Mutations in an antibody Fv against a YCII-related protein

The target is a YCII-related domain-containing protein from Candidatus Roizmanbacteria, and the sequence used here may be a single domain of it. The site is mainly a helical stretch bearing lysines, aromatic rings and other nonpolar side chains, together with a neighboring strand and loop.

Target sequence: MKYFVITYIHADIVGWKKYLPTHVFYLHKLSENGTLVISGPFISTPHKSAMFILLTDSQEKAIKLIKKDPLMIHGLVSEYTIAEWNPIFGAFELKKNK

Starting Fv: VH: EVQLVESGGGLVQPGGSLRLSCAASGFSFKKYIIHWVRQAPGKGLEWVGWILLYWYSQDYADSVKGRFTISADTSKNTAYLQMNSLRAEDTAVYYCARGLQYFDYWGQGTLVTVSS VL: DIQMTQSPSSLSASVGDRVTITCRASQDIYGNVAWYQQKPGKAPKLLIYSFNPKPSGVPSRFSGSGSGTDFTLTISSLQPEDFATYYCQQVESYPFTFGQGTKVEIK

Folding the sequences together gives this model.
Amino acid sequence: MKYFVITYIHADIVGWKKYLPTHVFYLHKLSENGTLVISGPFISTPHKSAMFILLTDSQEKAIKLIKKDPLMIHGLVSEYTIAEWNPIFGAFELKKNK
Amino acid sequence: EVQLVESGGGLVQPGGSLRLSCAASGFSFKKYIIHWVRQAPGKGLEWVGWILLYWYSQDYADSVKGRFTISADTSKNTAYLQMNSLRAEDTAVYYCARGLQYFDYWGQGTLVTVSS
Amino acid sequence: DIQMTQSPSSLSASVGDRVTITCRASQDIYGNVAWYQQKPGKAPKLLIYSFNPKPSGVPSRFSGSGSGTDFTLTISSLQPEDFATYYCQQVESYPFTFGQGTKVEIK
């Protein structure tokens, strides 16, 4: 299992609001099964953006999960990034597969 | 034990203002959408608006846009519906509901009567 | 906005009857429908979301079905506590609109 840090940027705020409740539901589902490790918006940035971390077997699986996000499906993510992350320091505790 | 409790309803004249409160307990307030839904006497359910603190975002039904404002106070785990320029057609029981896509917990409602 | 047209507006039935209530969406909602029960003087209660998942404590006699734009709530054997008003809601995209309701009354 590997950590993937994803960032989203949203340029179309009107469309984004239309599907935001459906997106939040998707995040809750990923959180319930342990796939979503952490998520939150960036604060005081020039545009709507967020970061979240997925715990998956591969980058390909992480990308498949992103493609199922309602915001991605409806073209409401104007840019995204993905990078594998190796947490070394801090109070962050790794969740084990259940 | 998820709970939502509305308060602040009452009698108000047309053109007046009123603020409703929705006190939430038993869940992480930031992670959920709080919806306001109203029901005029003898009528169906009408969605009014929502707030999601996670994104500092809210929106409204066209029928209330510009007149109603939804806000929240995380320190009190409470959402608010500020209603201005009230009209007779705003007379309803106002519910708050915890949602995401669907509304799994509802308060018991508070009655707002707008009468000239 | 997506409109939800619910029918019938009311019906009369006896205990033990099979009851069906339908909703039609003005466009495809990809199965994103919720059903609520409301008793007089009470808040609505979620019965069904999507087609099958039910909240804990919802009796097995309640079921949902449908596809595309057409959705059905079925009560397989009506019980005395089921006399209430039922609402559908589309939950595909904001604003999340309700059907106008179906009142189920004692015959």

Binder residues are marked HC (heavy chain) or LC (light chain), and unmarked residues belong to the target. Numbering is sequential along each chain and follows no antibody scheme. All structures and effects on binding here are computed, so they are presumably sensible estimates, but none has been measured. Each variant is made from and compared with the working design, meaning the best design up to that point.

1. HC Y32V puts a short, branched side chain in CDR-H1, where HC Tyr32 rests against the target's His28. Relative to the working design, the mutation seems to disfavor predicted complex formation. The variant cannot be placed on the target with confidence, so loss of the His28 contact is only a possible explanation. HC Tyr32 stays.

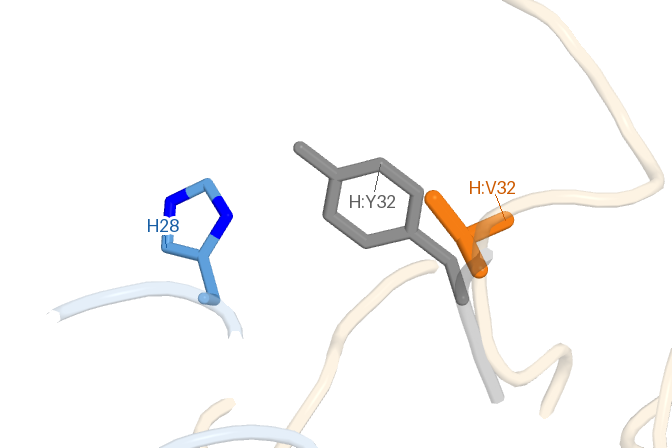
HC Y32V beside His28, with the old side chain in gray, the new one in orange and the target in blue. The close-ups each come from a single predicted structure, whose polar contacts are dashed; the text counts only contacts that most of the models share.

2. HC Q101N shortens a CDR-H3 amide that lies against Thr22 and Phe25. Modelled against the target, this variant shows a gain in affinity. HC Asn101 keeps both contacts and adds Pro21. The light chain also engages further: LC Tyr30 meets His74, LC Ser93 meets Lys18, and LC Val91 forms a backbone hydrogen bond with Thr22, although HC Tyr56 leaves Ile43. The shorter side chain may let the helix settle closer to both chains. The mutation is carried forward.

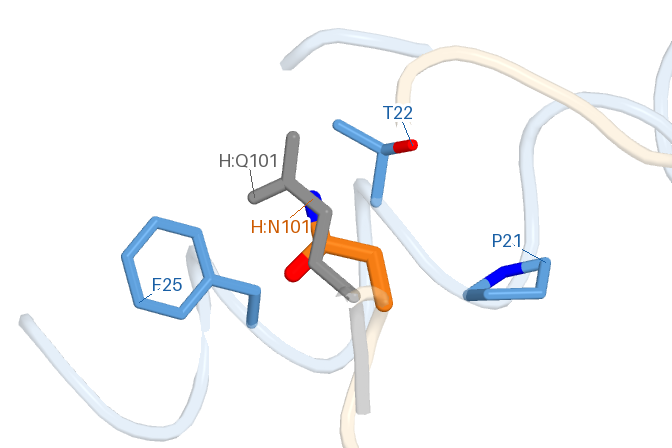
HC Q101N with target residues Pro21, Thr22 and Phe25.

3. HC Q58D places a shorter, acidic residue in CDR-H2, where HC Gln58 has a backbone hydrogen bond with Lys17. The predicted binding outcome, with the working design as the point of comparison, is a gain. HC Asp58 makes the same bond. Nearby, HC Trp50 picks up Pro21, while HC Tyr54 loses Pro41 and HC Trp55 loses Lys48 and Ser49. An acid suits a lysine-rich surface, but no salt bridge appears in this variant, and the benefit may instead come from a shorter side chain letting the loop shift. The mutation is kept.

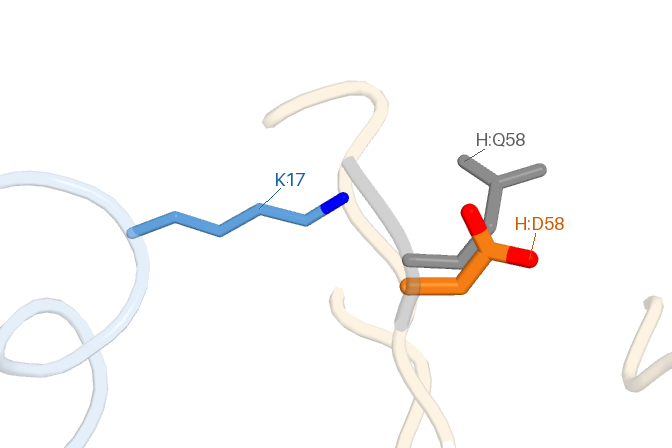
HC Q58D with target residue Lys17.

4. HC W55Y changes the CDR-H2 aromatic that sits against Leu20, Leu27 and Pro41, between helix and strand. Its expected effect on binding is to strengthen it. HC Tyr55 holds Leu20 and Pro41 but no longer reaches Leu27. Since nothing is added, the contacts do not explain the gain, though the smaller ring may fit this nonpolar patch more easily. HC Tyr55 joins the working design.

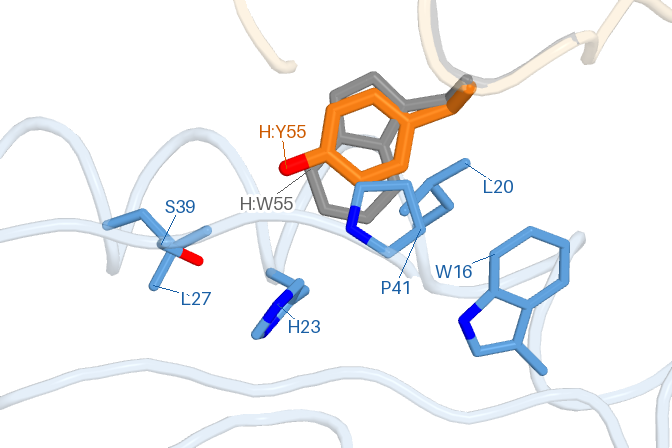
HC W55Y among target residues Trp16, Leu20, His23, Leu27, Ser39 and Pro41.

5. LC Y94T replaces a CDR-L3 ring that lies along Lys17 and Lys18 with a small polar side chain. With this mutation, the prediction is that the binder may well hold the target more tightly. LC Thr94 makes a backbone-to-backbone hydrogen bond with Lys18, a bond also seen in the starting design. HC Ser57 now touches Trp16, and HC Asp58 forms a salt bridge with Lys17. Removing the ring plausibly gives the lysines and the loops around them room to settle. The mutation is adopted.

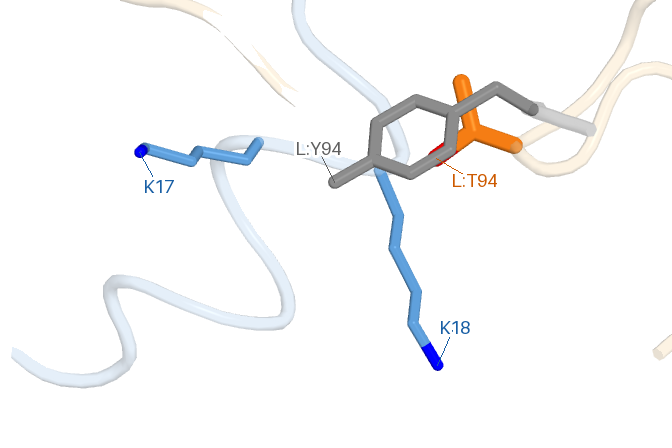
LC Y94T with target residues Lys17 and Lys18.

6. HC N101Q restores the original glutamine where HC Asn101 touches Pro21, Thr22 and Phe25. Relative to the working design, it seems to disfavor formation of the modelled complex. HC Gln101 loses Pro21 and LC Tyr49 comes away from Phe25, while HC Tyr55 gains Val24. This agrees with variant 2 and suggests that the extra methylene fits less well against the helix. HC Asn101 is retained.

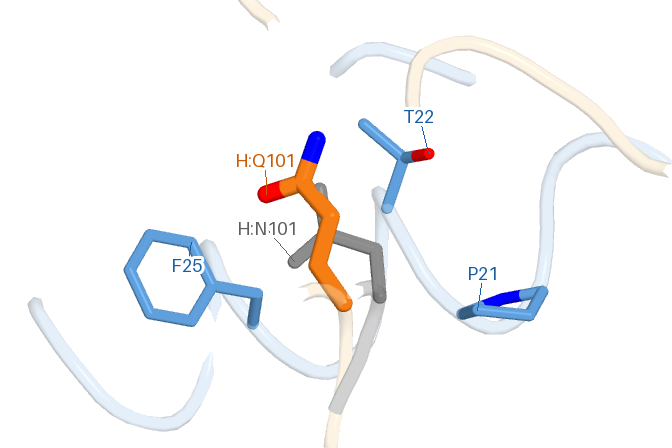
HC N101Q with target residues Pro21, Thr22 and Phe25.

7. LC F96S exchanges the CDR-L3 phenylalanine that rests on Pro21 for serine. Assessed against the target, the variant shows essentially no change in predicted affinity. LC Ser96 has no lasting target contact, and the salt bridge from HC Asp58 to Lys17 disappears, while LC Ser50 reaches Phe25. The ring may be dispensable because the heavy chain also covers Pro21. The working design keeps LC Phe96.

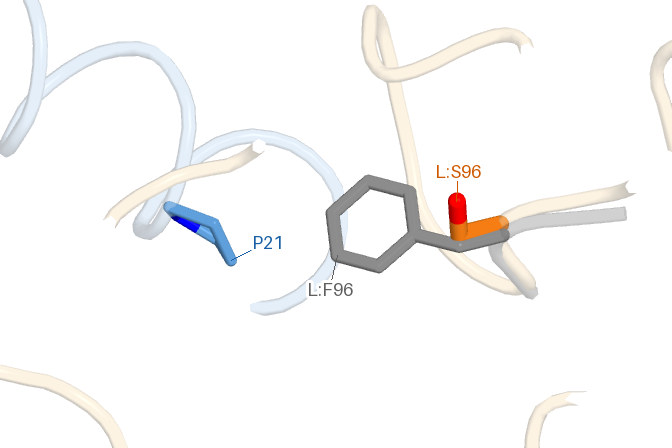
LC F96S with target residue Pro21.

8. HC D58N removes the charge from HC Asp58, which has both a backbone hydrogen bond and a salt bridge with Lys17. Compared with the working design, the computed binding outcome is a wash. HC Asn58 keeps only the hydrogen bond. Since asparagine matches aspartate here, and aspartate earlier surpassed glutamine, length probably matters more than charge. HC Asp58 stays.

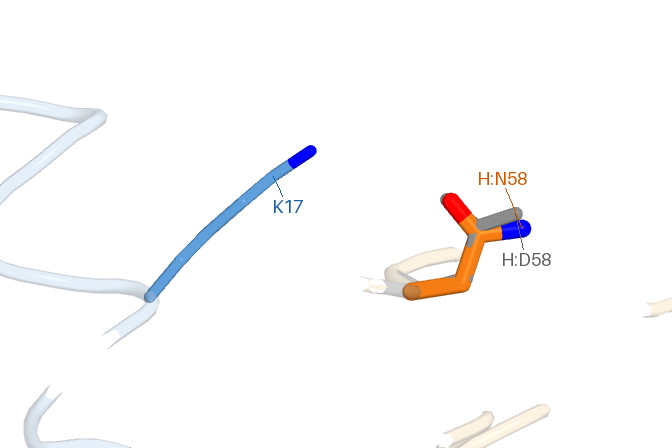
HC D58N with target residue Lys17.

9. HC Y32R substitutes a long, positively charged side chain for the ring that lies on His28. The mutation is predicted to leave binding about as it is. HC Arg32 only grazes His28, and LC Ser50 gains a contact with Phe25. An aromatic ring is apparently not required, perhaps because arginine fills space that valine cannot. The mutation is not carried forward.

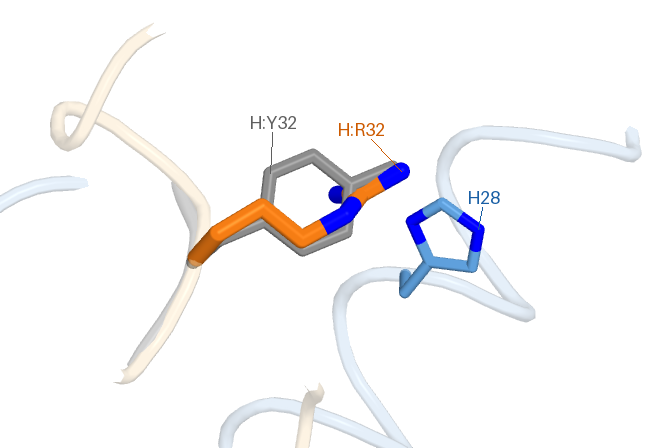
HC Y32R with target residue His28.

10. LC S93Q lengthens a CDR-L3 residue that touches Lys18 and Tyr19. With it, the modelled binder may well bind the target just as before. LC Gln93 keeps these contacts and adds a hydrogen bond to Tyr19. Such a bond may repay little more than the cost of displacing water and ordering a flexible side chain. LC Ser93 remains.

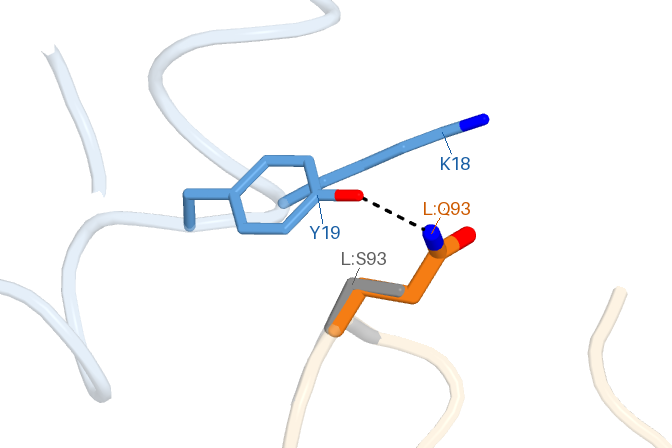
LC S93Q with target residues Lys18 and Tyr19.

11. LC E92Y brings a ring into CDR-L3, where LC Glu92 lies against Tyr19, hydrogen-bonds to His74 and has a backbone hydrogen bond with Thr22. Relative to the working design, it seems to leave predicted complex formation unaffected. LC Tyr92 preserves all of these interactions and also leans on His74, which LC Tyr30 gives up. One tyrosine probably just takes over from the other. LC Glu92 is retained.

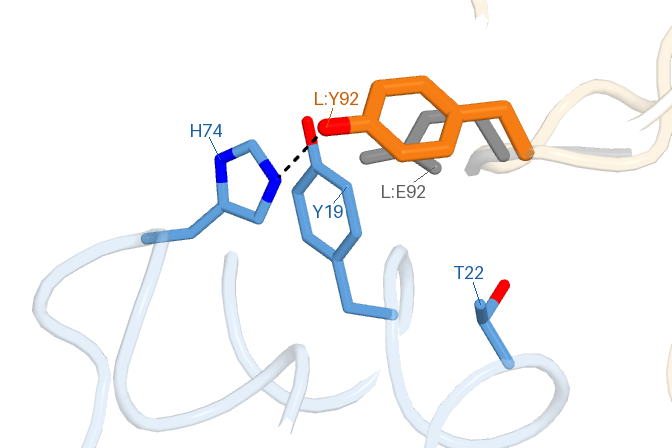
LC E92Y with target residues Tyr19, Thr22 and His74.

12. LC S93G deletes the small side chain that meets Lys18 and Tyr19. Modelled against the target, this variant shows no real change in affinity. LC Gly93 makes only faint contact with Lys18, Tyr19 and Thr22, while LC Glu92 now rests against His74. With glycine, serine and glutamine performing alike, this side chain likely contributes little. The working design is unchanged.

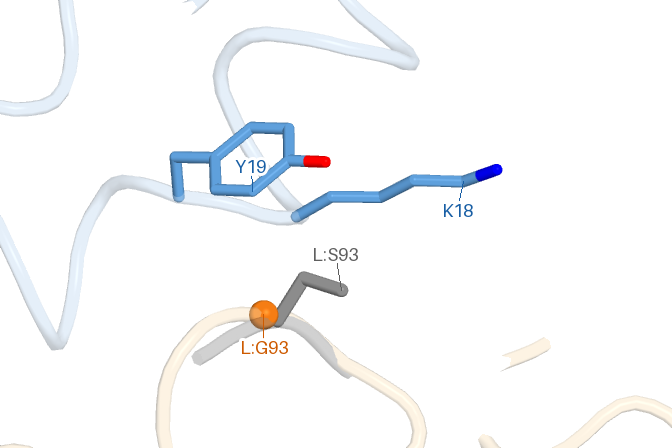
LC S93G with target residues Lys18 and Tyr19.

13. HC W50F puts a smaller aromatic in CDR-H2, where HC Trp50 spans Lys17, Leu20 and Pro21. Against the working design, the expected binding outcome is about even. HC Phe50 touches only Pro21, and LC Thr94 gains packing against Lys18. Covering the proline may be enough, or the light-chain contact may offset the losses. HC Trp50 stays.

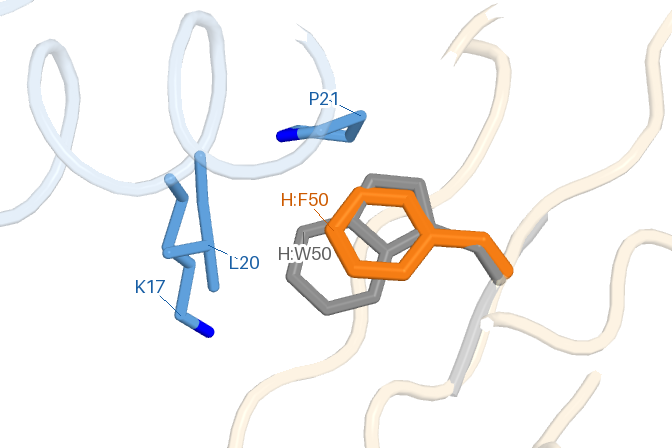
HC W50F with target residues Lys17, Leu20 and Pro21.

14. HC I33L moves the branch point of a CDR-H1 side chain that sits on Pro21. Its computed effect is to leave binding much as it is. HC Leu33 makes the same contact, which suggests that either aliphatic shape can serve against the proline ring. HC Ile33 is kept.

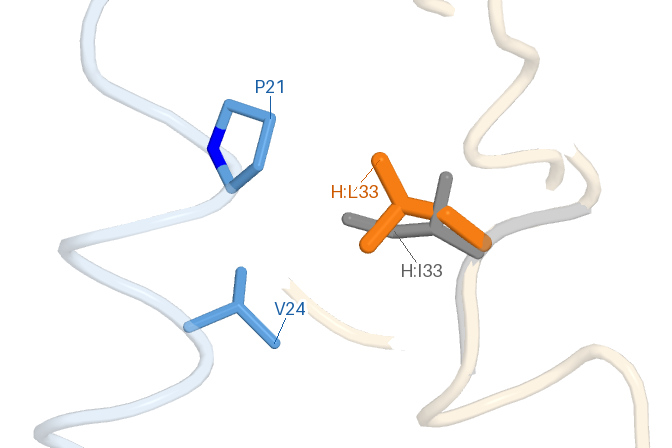
HC I33L with target residues Pro21 and Val24.

15. HC Y102I swaps the CDR-H3 ring that contacts Phe25 for an aliphatic side chain. With this mutation, the binder is predicted to hold the target much as before. HC Ile102 just brushes Phe25, and the salt bridge between HC Asp58 and Lys17 is lost. Phe25 still has HC Leu100 and HC Asn101 beside it, which may explain the tolerance. HC Tyr102 remains.

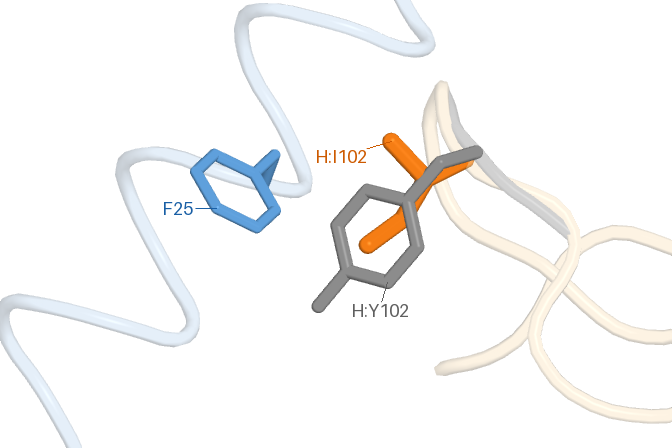
HC Y102I with target residue Phe25.

16. HC Y55P introduces proline into CDR-H2, where HC Tyr55 lies against Leu20 and Pro41. Relative to the working design, it seems to disfavor complex formation in the prediction. HC Pro55 retains Pro41 but loses Leu20. HC Tyr56 also leaves Ile43, and His28 loses both its contact with HC Tyr32 and its backbone hydrogen bond with HC Lys31, although HC Leu100 gains Val24. Proline removes the aromatic surface and restricts the backbone, so it probably reshapes the loop and disturbs neighboring CDR-H1. The variant is set aside.

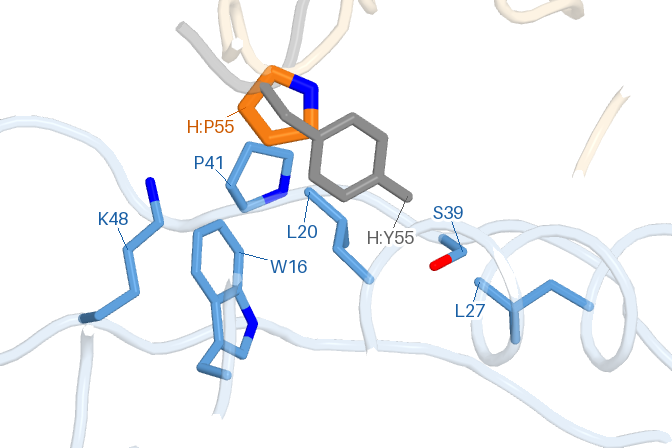
HC Y55P among target residues Trp16, Leu20, Leu27, Ser39, Pro41 and Lys48.

17. LC E92Q neutralizes the glutamate that touches Tyr19 and forms hydrogen bonds with Thr22 and His74. Assessed against the target, the variant has about the same computed affinity. LC Gln92 keeps Tyr19 and the backbone bond with Thr22 but drops the bond to His74. Neither that bond nor the charge appears essential, and the contacts shared by glutamate, glutamine and tyrosine may be all this position needs. LC Glu92 stays.

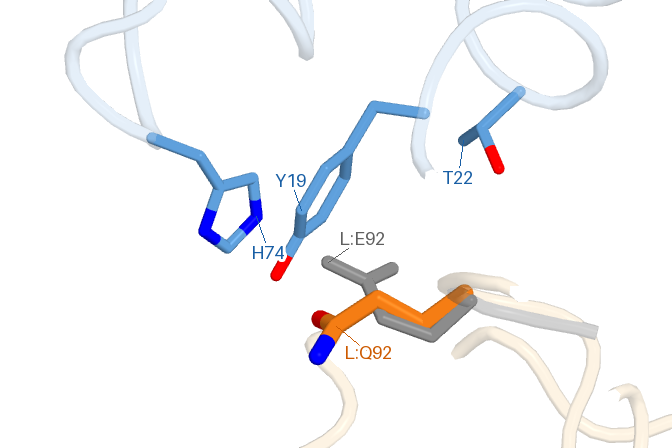
LC E92Q with target residues Tyr19, Thr22 and His74.

18. HC Y32A trims the side chain that rests on His28 to a methyl group. With the working design as the point of comparison, the predicted binding outcome is a loss. HC Ala32 has no persistent target contact, the backbone hydrogen bond between HC Lys31 and His28 is gone, and HC Trp50 loses Lys17. Together with the valine and arginine variants, this suggests that a large side chain here helps hold CDR-H1 against His28. HC Tyr32 is retained.

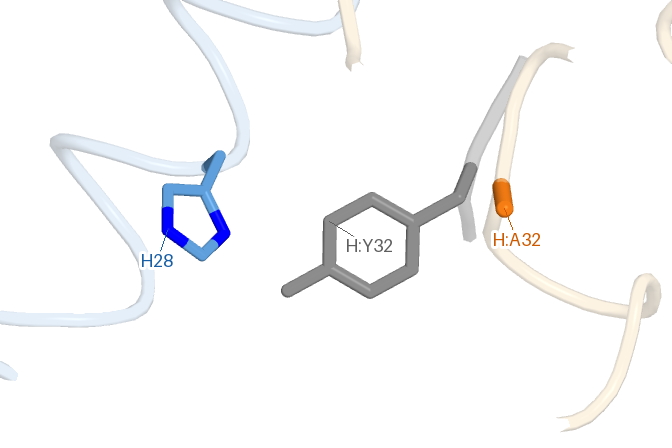
HC Y32A with target residue His28.

The best design overall is variant 5, which carries HC W55Y, HC Q58D, HC Q101N and LC Y94T. It is predicted to be far better than the starting design, and its interface is modelled with confidence.

Final Fv: VH: EVQLVESGGGLVQPGGSLRLSCAASGFSFKKYIIHWVRQAPGKGLEWVGWILLYYYSDDYADSVKGRFTISADTSKNTAYLQMNSLRAEDTAVYYCARGLNYFDYWGQGTLVTVSS VL: DIQMTQSPSSLSASVGDRVTITCRASQDIYGNVAWYQQKPGKAPKLLIYSFNPKPSGVPSRFSGSGSGTDFTLTISSLQPEDFATYYCQQVESTPFTFGQGTKVEIK

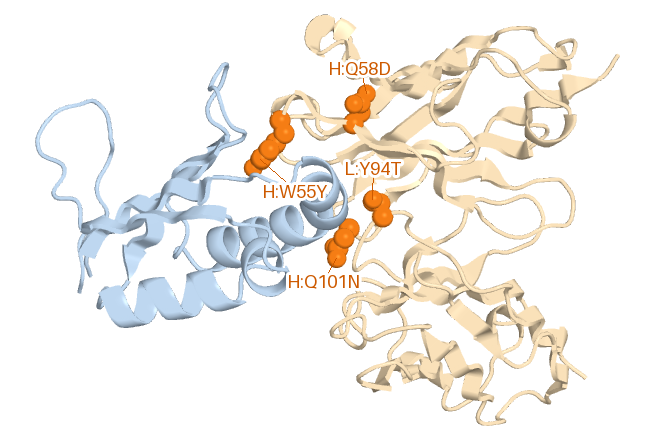
The whole final complex, with the target in pale blue, the binder in pale orange and the side chains that differ from the start as orange spheres.

The predictions favor a binder that follows the helical surface from Trp16 to His28, with the heavy chain supplying much of the packing and CDR-L3 making backbone hydrogen bonds with Lys18 and Thr22. Several positions do better with a more compact residue: asparagine over glutamine at HC 101, against Pro21, Thr22 and Phe25; threonine over tyrosine at LC 94, beside Lys18; and aspartate over glutamine at HC 58, beside Lys17, where neutral asparagine serves equally well. HC 55 favors an aromatic ring on Leu20 and Pro41, with tyrosine ahead of tryptophan. HC 32 favors a large side chain next to His28, either tyrosine or arginine.

HC 33, 50 and 102 and LC 92, 93 and 96 tolerate the mutations tried, though only single changes are tested, and an extra hydrogen bond or ring at LC 93 or 92 brings no predicted benefit. The predictions argue against small residues at HC 32, proline at HC 55 and the longer amide at HC 101. Overall, they seem to reward a side chain of suitable size more than an added charge or polar contact.